The surface this nanobody covers is a patch of loops, partly acidic and partly hydrophobic, on a Kre9/Knh1-like N-terminal domain-containing protein from the fungal family Fomitopsidaceae.

Target sequence: MPYYSLLCLILTLANALTLDTPSTAWEVGDNTTVNWSSTSEDPSTFALQLYEIYYNQLYTVSDDVATSLGSLTFPVPVVSQGSAWTLRAVNASDTTQAPYAQSGVFGIWAI

Starting nanobody: DVQLVESGGGLVQPGGSLRLSCAASESPISPFPMAWYRQGPGEQRELVAVISSSGRTKYADSVKGRFTISRDNAKNMVYLLMSNLRPEDTAVYYCNRYRGGPWGQGTQVTVSS

Predicted starting complex, target first:
């Protein structure tokens, strides 16, 4: 918002990292691309995780993702099928912290 | 809660073709694999074809080479093109999410001379 940029500079103190929610379900056997947006104020690296909400299942895609990349492409992992998966960006060194970012829910399937 | 309405069924001679349509509403289909099932007289409902969100397909052996499933996520539609129809294809055809329910009324396909 260019009209309010001077006022907003003082108030922007928090992480801006946001993970895009996949708009279509993932299929095992495909490659998929995760996208995110960030600023220089965000952590320089994060671990990218898949988290299944109802059964609390966790899969780590990568422990060491450079935030500046803005995207990562990888094979869809073999995990439980369902519609309640989410992406998380976390501090790999301290798993007790809240995630830096978390996406909305999407499905992973193996037809 | 997705709502699904099947259409395009009818009476056709052996060797004929039909195109079934599935109109979805209330919820997008794009997050889900979609499928066609059928139930013949006195039979259990069976999977006929499935299409992943990315467009991968899989077919029952009995219909391979004759049926084609497709989807249009922007229109919230699923289709089944049936060619070279046989009397054994006579059934009520249902659209649903892969491994989903509940079921709609379906659309009757009858293959008979």
């Amino acid at each position: 918002m260019p009209y309010y940029s001077l006022l907003c500079l003082i108030l922007t103190l928090a992480n801006a990292l946001t993970l895009d929610t996949p708009s279509t379900a993932w299929e095992v056997g495909d490659n998929t691309t995760v996208n995110w947006s960030s600023t220089s104020e965000d952590p320089s690296t994060f671990a990218l995780q898949l988290y299944e909400i109802y059964y609390n299942q966790l899969y780590t895609v990568s422990d060491d993702v450079a935030t500046s990349l803005g995207s990562l492409t990888f094979p869809v992992p073999v995990v439980s099928q369902g519609s309640a998966w989410t992406l998380r960006a976390v501090n790999a060194s301290d798993t007790t912290q809240a995630p830096y970012a978390q996406s909305g829910v999407f499905g992973i399937w193996a037809i | 809660d997705v709502q699904l309405v099947e259409s395009g069924g009818g009476l056709v001679q052996p060797g004929g073709s039909l195109r079934l349509s599935c109109a979805a509403s209330e919820s997008p289909i794009s997050p889900f694999p979609m499928a066609w099932y059928r139930q013949g007289p006195g039979e259990q409902r069976e999977l006929v074809a499935v299409i992943s969100s990315s467009g991968r397909t899989k077919y029952a052996d009995s219909v391979k080479g004759r049926f084609t499933i497709s989807r249009d996520n922007a229109k919230n539609m699923v289709y089944l093109l049936m060619s070279n129809l046989r009397p054994e294809d006579t059934a009520v055809y249902y659209c649903n999410r892969y491994r989903g329910g509940p079921w709609g009324q379906g659309t009757q396909v009858t293959v008979s001379s």

Numbering runs sequentially along each chain, and residues belong to the nanobody unless marked as the target's. At the start, CDR2 lies along the target's Thr24, Ala25, Glu27, Gly29 and Asp30, while all three CDRs meet the target's Ile111, the last residue shown. Every structure and outcome here is a computer prediction, with nothing measured. Each trial mutates the parent sequence, meaning the best design so far, and is compared with it.

## Trial 1: positions 32 and 50

What is the predicted verdict on Phe32→His with Val50→Ala? Beneficial, and both enter the parent sequence. In CDR1, Phe32 only grazes the target's Ser83, and His32 has no lasting contact. In CDR2, Ala50 rests against the target's Ile111 just as Val50 does. The smaller side chain may leave that isoleucine more room, but neither mutation can be credited alone.

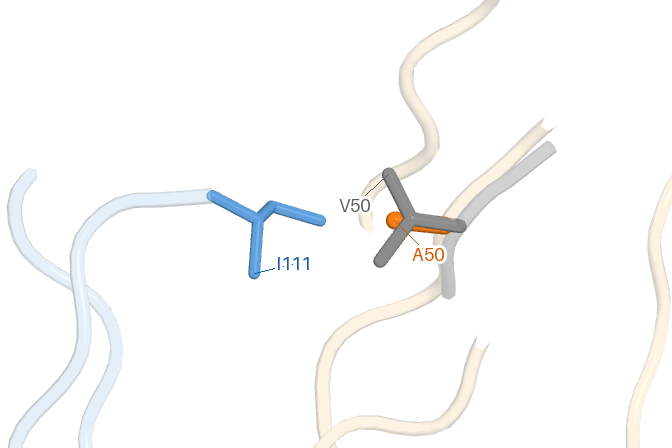
Val50→Ala beside the target's Ile111, with the old side chain gray, the new one orange and target residues blue. In every panel, a dashed line is a polar contact in that particular model; some don't hold up in repeat predictions, and the text doesn't count them.

## Trial 2: positions 33 and 52

Is binding predicted to be tighter, looser or the same with Pro33→Lys and Ser52→Gly? Much looser. In the parent, Pro33 lies against the target's Trp109 and Ile111, and Ser52 against its Glu27 and Ile111. The variant cannot be placed with confidence. A charge on a hydrophobic patch and a more flexible CDR2 are both plausible causes.

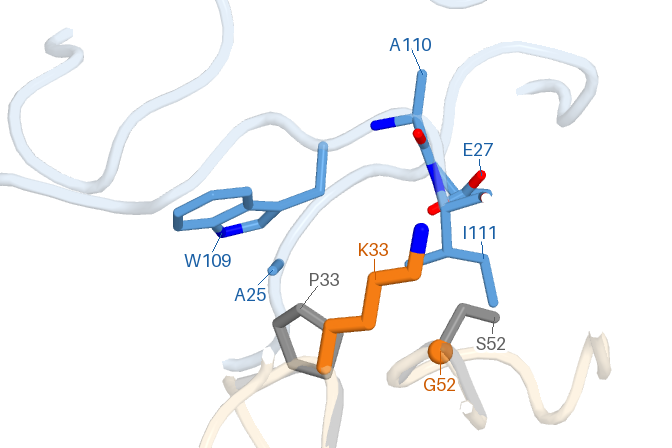
Pro33→Lys and Ser52→Gly overlaid on the parent's pose, near the target's Glu27, Trp109 and Ile111.

## Trial 3: positions 50 and 58

Which way does predicted binding move with Ala50→Val and Lys58→Tyr? Sharply downward, leaving no reliable pose. Both parent residues touch the target's Ile111, and Lys58 also hydrogen-bonds to its backbone. Since the starting design accommodates Val50, suspicion falls mainly on Tyr58, whose stiff ring may be unable to replace lysine's flexible, charged reach.

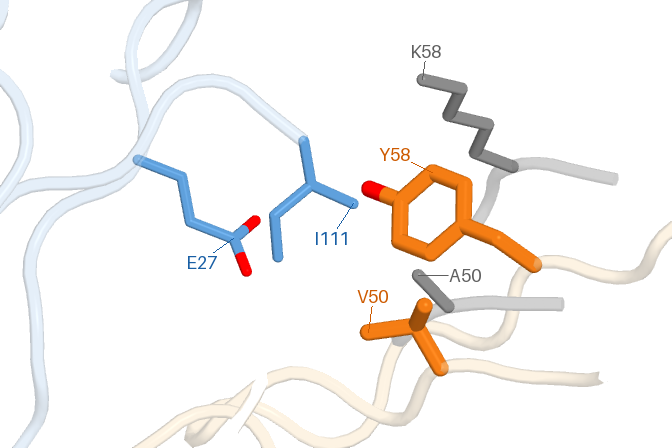
Lys58→Tyr and Ala50→Val near the target's Glu27 and Ile111.

## Trial 4: position 33

Would the nanobody be expected to bind better or worse after Pro33→Ala? Far worse, and its position on the target becomes uncertain. Proline's ring both stiffens CDR1 and offers a nonpolar face to the target's Trp109 and Ile111. Alanine probably supplies too little of either.

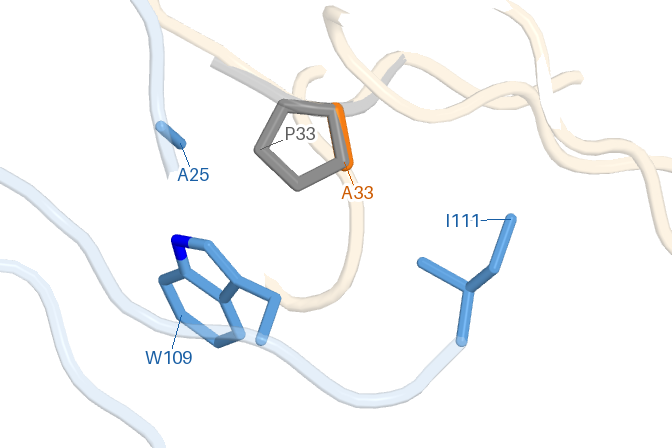
Pro33→Ala overlaid on the parent's pose, with the target's Ala25, Trp109 and Ile111.

## Trial 5: positions 30 and 56

What is the computed verdict on Ser30→Arg with Arg56→Ile? Strongly detrimental, with no convincing pose. Ser30, in CDR1, merely brushes the target's Ser23, Thr24 and Ala25. Arg56, in CDR2, forms a salt bridge with the target's Asp30 and a hydrogen bond to its Gly29 backbone. Isoleucine's side chain can make neither, a likely cost, although Arg30 may contribute too.

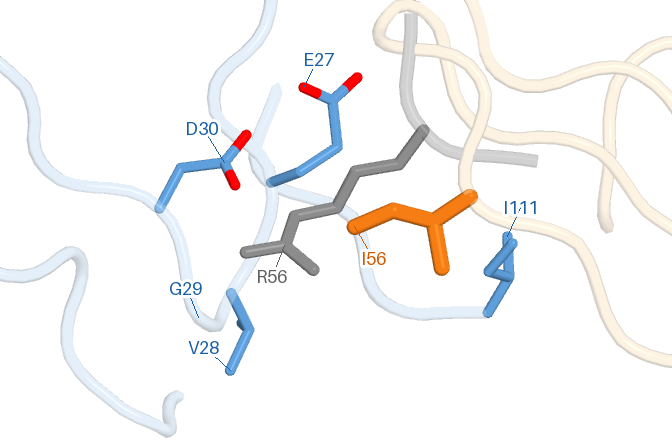
Arg56→Ile beside the target's Glu27, Gly29 and Asp30.

## Trial 6: position 30

Should we expect tighter, looser or unchanged binding from Ser30→Asn? Looser. Asn30 keeps only a faint touch on the target's Ser23, losing serine's light contact with the target's Thr24 and Ala25. Meanwhile Pro31 settles against the target's Thr24, and Arg56 against its Glu27. These mixed shifts do not clearly explain the decline.

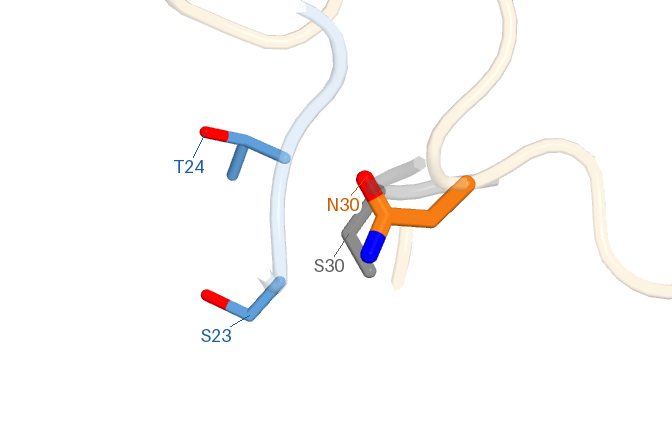
Ser30→Asn next to the target's Ser23 and Thr24.

## Trial 7: position 53

In which direction does Ser53→Ala take predicted binding? Upward, so Ala53 joins the parent sequence. Ser53, in CDR2, presses on the target's Thr24 and Ala25, whereas alanine only skims them, so added contact is not the explanation. Perhaps it helps to remove a hydroxyl that has no hydrogen-bond partner on the target.

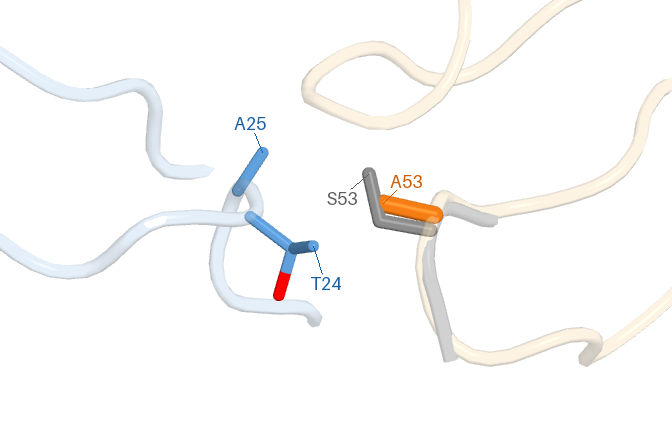
Ser53→Ala facing the target's Thr24 and Ala25.

## Trial 8: position 52

Is the nanobody predicted to bind better or worse after Ser52→Ile? Much worse. Ile52 still meets the target's Glu27 and Ile111, and Ala53 gains contact with the target's Thr24. However, Ser54 loses its hydrogen bond to the target's Asp30, and Arg56 loses both its packing and its hydrogen bond at the target's Gly29. The extra bulk seems to push the neighboring polar groups out of line.

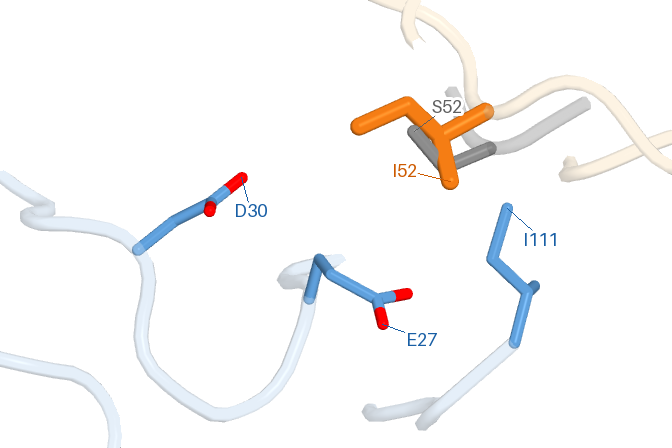
Ser52→Ile among the target's Glu27, Asp30 and Ile111.

## Trial 9: positions 56 and 98

What verdict does the prediction give on Arg56→Tyr with Tyr98→Val? Highly detrimental, and no dependable pose emerges. The first mutation removes the charge that pairs with the target's Asp30. The second takes away a CDR3 ring that lies against the target's Trp109 and Ile111, and valine may be too short to reach them. Either loss could be responsible.

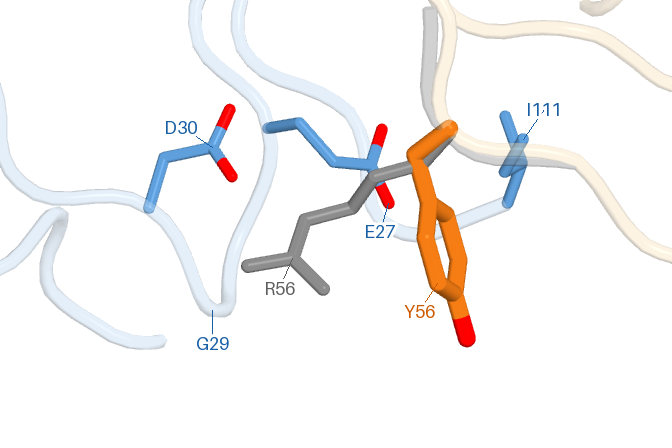
Arg56→Tyr overlaid on the parent's pose, near the target's Glu27, Gly29 and Asp30.

## Trial 10: positions 30 and 31

Do Ser30→Gln and Pro31→Val make modelled binding tighter, looser or the same? Tighter, and both are carried forward. Where Ser30 grazes the target's Thr24, Gln30 packs against it. The backbone hydrogen bond to the target's Ala25 passes from Pro31 to Gln30, leaving Val31 only lightly engaged. His32 now meets the target's Trp109 as Arg99 lets go of it, and Pro33 picks up contact with the target's Ile111. Together, the mutations appear to reseat CDR1.

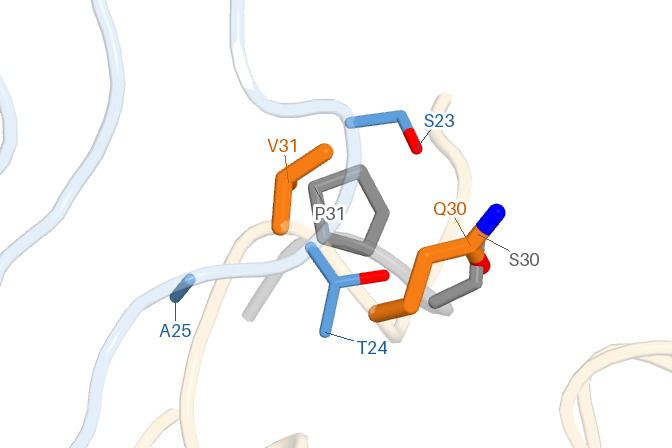
Pro31→Val and Ser30→Gln along the target's Ser23, Thr24 and Ala25.

## Trial 11: positions 31 and 52

Which way is binding expected to shift with Val31→Leu and Ser52→Arg? Steeply downward, with the pose left in doubt. Val31 hardly reaches the target's Ser23 and Ala25, while Ser52 nestles against its Glu27 and Ile111. Arginine might seem a natural partner for that glutamate, but it is probably too large for the space. Leu31's share is unknown.

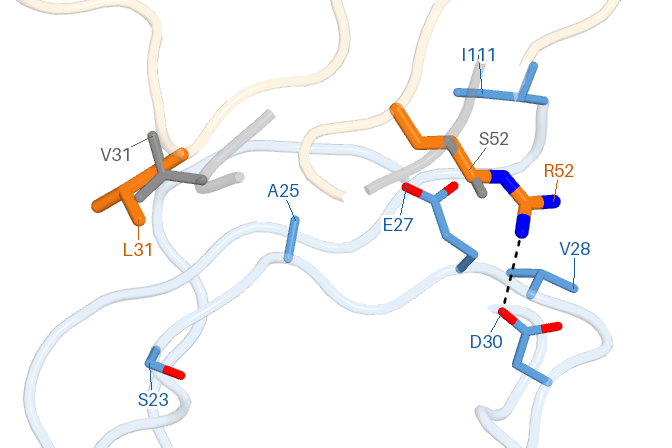
Ser52→Arg and Val31→Leu, with the target's Ser23, Ala25, Glu27 and Ile111.

## Trial 12: positions 51 and 52

Would predicted binding be better or worse after Ile51→Leu and Ser52→Asp? Far worse, and the complex has no trustworthy arrangement. Ile51 makes only glancing contact with the target's Ile111, though changing it could alter the shape of CDR2. Asp52 seems the likelier problem, since it would put a negative charge beside the target's Glu27.

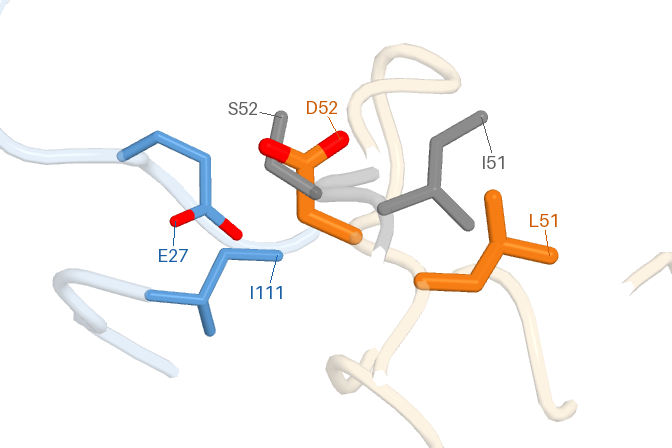
Ser52→Asp and Ile51→Leu near the target's Glu27 and Ile111.

## Trial 13: position 52

And the modelled verdict on Ser52→Val? Severely detrimental. Valine keeps serine's contacts with the target's Glu27 and Ile111, but Ala53 comes away from the target's Ala25. Arg56 shifts onto the target's Glu27 and gives up its hold on the target's Gly29, hydrogen bond included. As with isoleucine, a branched side chain apparently displaces its neighbors.

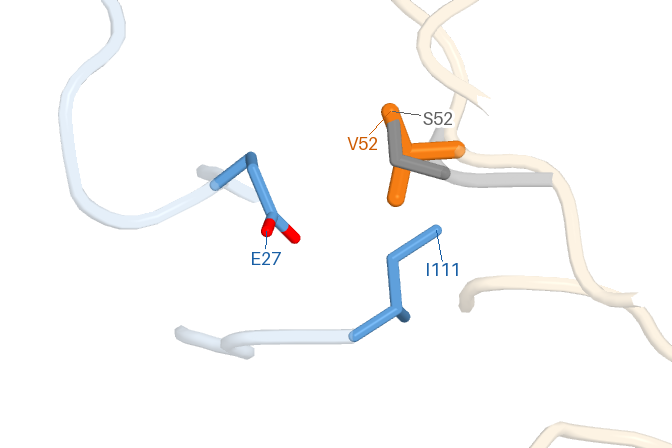
Ser52→Val beside the target's Glu27 and Ile111.

## Trial 14: positions 51 and 98

Is the forecast for Ile51→Val with Tyr98→Thr tighter, looser or similar binding? Much looser, without a credible pose. Ile51 is marginal to the interface, whereas Tyr98 covers the target's Trp109 and Ile111, which small, polar threonine is poorly suited to do. This echoes trial 9, though in both cases a second mutation clouds the cause.

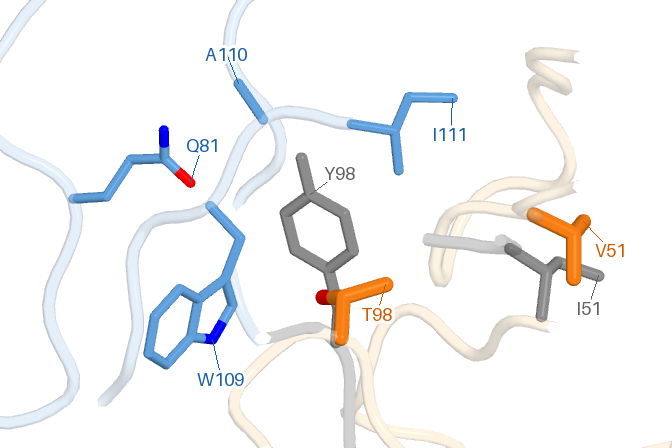
Tyr98→Thr and Ile51→Val near the target's Gln81, Trp109 and Ile111.

## Trial 15: position 56

In which direction does computed binding go with Arg56→His? There is essentially no change, and the parent keeps Arg56. The salt bridge to the target's Asp30 and the contacts with its Gly29 disappear. In their place, histidine hydrogen-bonds to that aspartate and packs against both it and the target's Glu27. The trade looks even, suggesting that the salt bridge is replaceable.

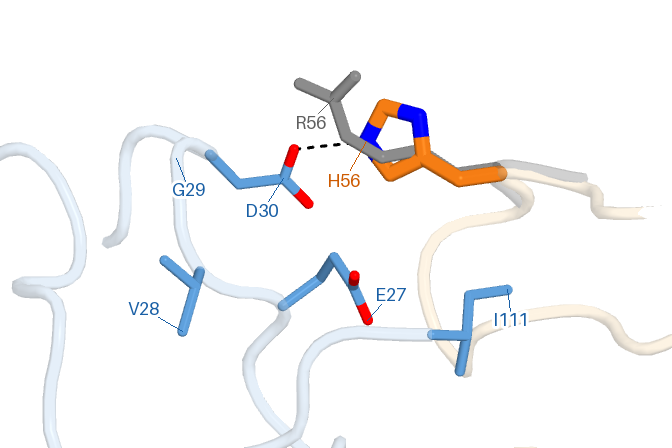
Arg56→His beside the target's Glu27, Gly29 and Asp30.

## Trial 16: positions 52 and 56

Should the nanobody be expected to bind better or worse after Ser52→Thr and Arg56→Asn? Much worse. Thr52 still touches the target's Glu27 and Ile111. Asn56 hydrogen-bonds to the target's Asp30, but lacks arginine's salt bridge and grip on the target's Gly29, as well as histidine's packing. Threonine also branches like valine and isoleucine, so both mutations may contribute.

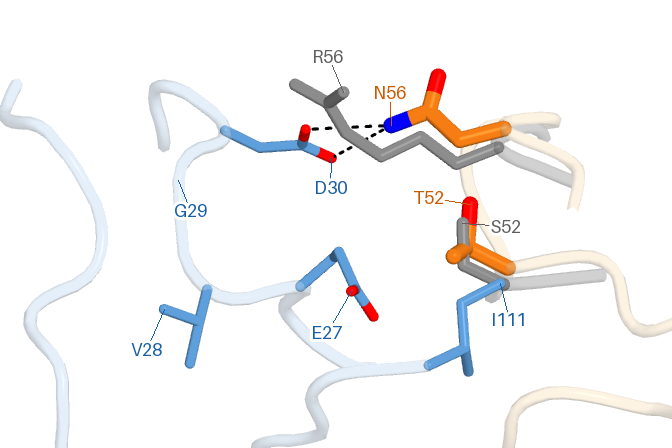
Arg56→Asn and Ser52→Thr, with the target's Glu27, Gly29, Asp30 and Ile111.

## What the target wants

The best design comes from trial 10 and carries Ser30→Gln, Pro31→Val, Phe32→His, Val50→Ala and Ser53→Ala. It has a confidently modelled interface and is predicted to bind far better than the starting nanobody.

Final nanobody: DVQLVESGGGLVQPGGSLRLSCAASESPIQVHPMAWYRQGPGEQRELVAAISASGRTKYADSVKGRFTISRDNAKNMVYLLMSNLRPEDTAVYYCNRYRGGPWGQGTQVTVSS

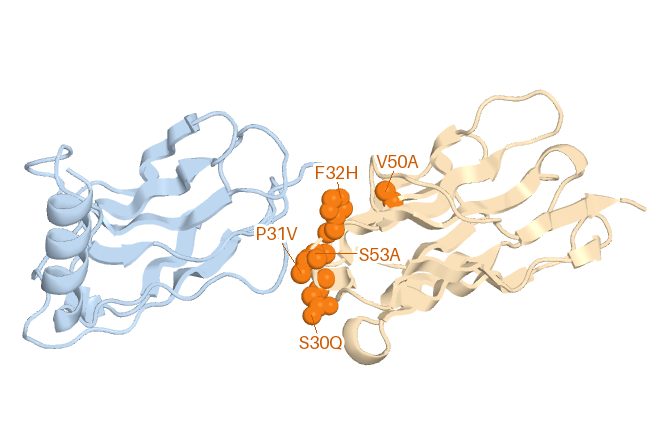
The final complex, with the target pale blue, the nanobody pale orange and side chains that differ from the start as orange spheres.

The predictions favor covering the target's Trp109 and Ile111 with rings: Pro33, which even alanine fails to replace, and probably Tyr98, with His32 alongside. Ala50 and Lys58 also flank the target's Ile111, the lysine bonding to its backbone, and Arg99 hydrogen-bonds to the target's Gln81.

Along the target's Glu27, Gly29 and Asp30, they favor a small serine at 52, a hydrogen-bonding Ser54, and a residue at 56 that both bonds to the aspartate and packs, as arginine and histidine do. By the target's Thr24 and Ala25, they favor alanine at 53 and the pairing of Gln30 with Val31.

The clearest things to avoid are branched hydrophobic residues at 52, loss of Pro33 and asparagine at 30. Charge at 52, small residues at 98 and tyrosine at 58 also look unfavorable, though each appears only alongside another mutation.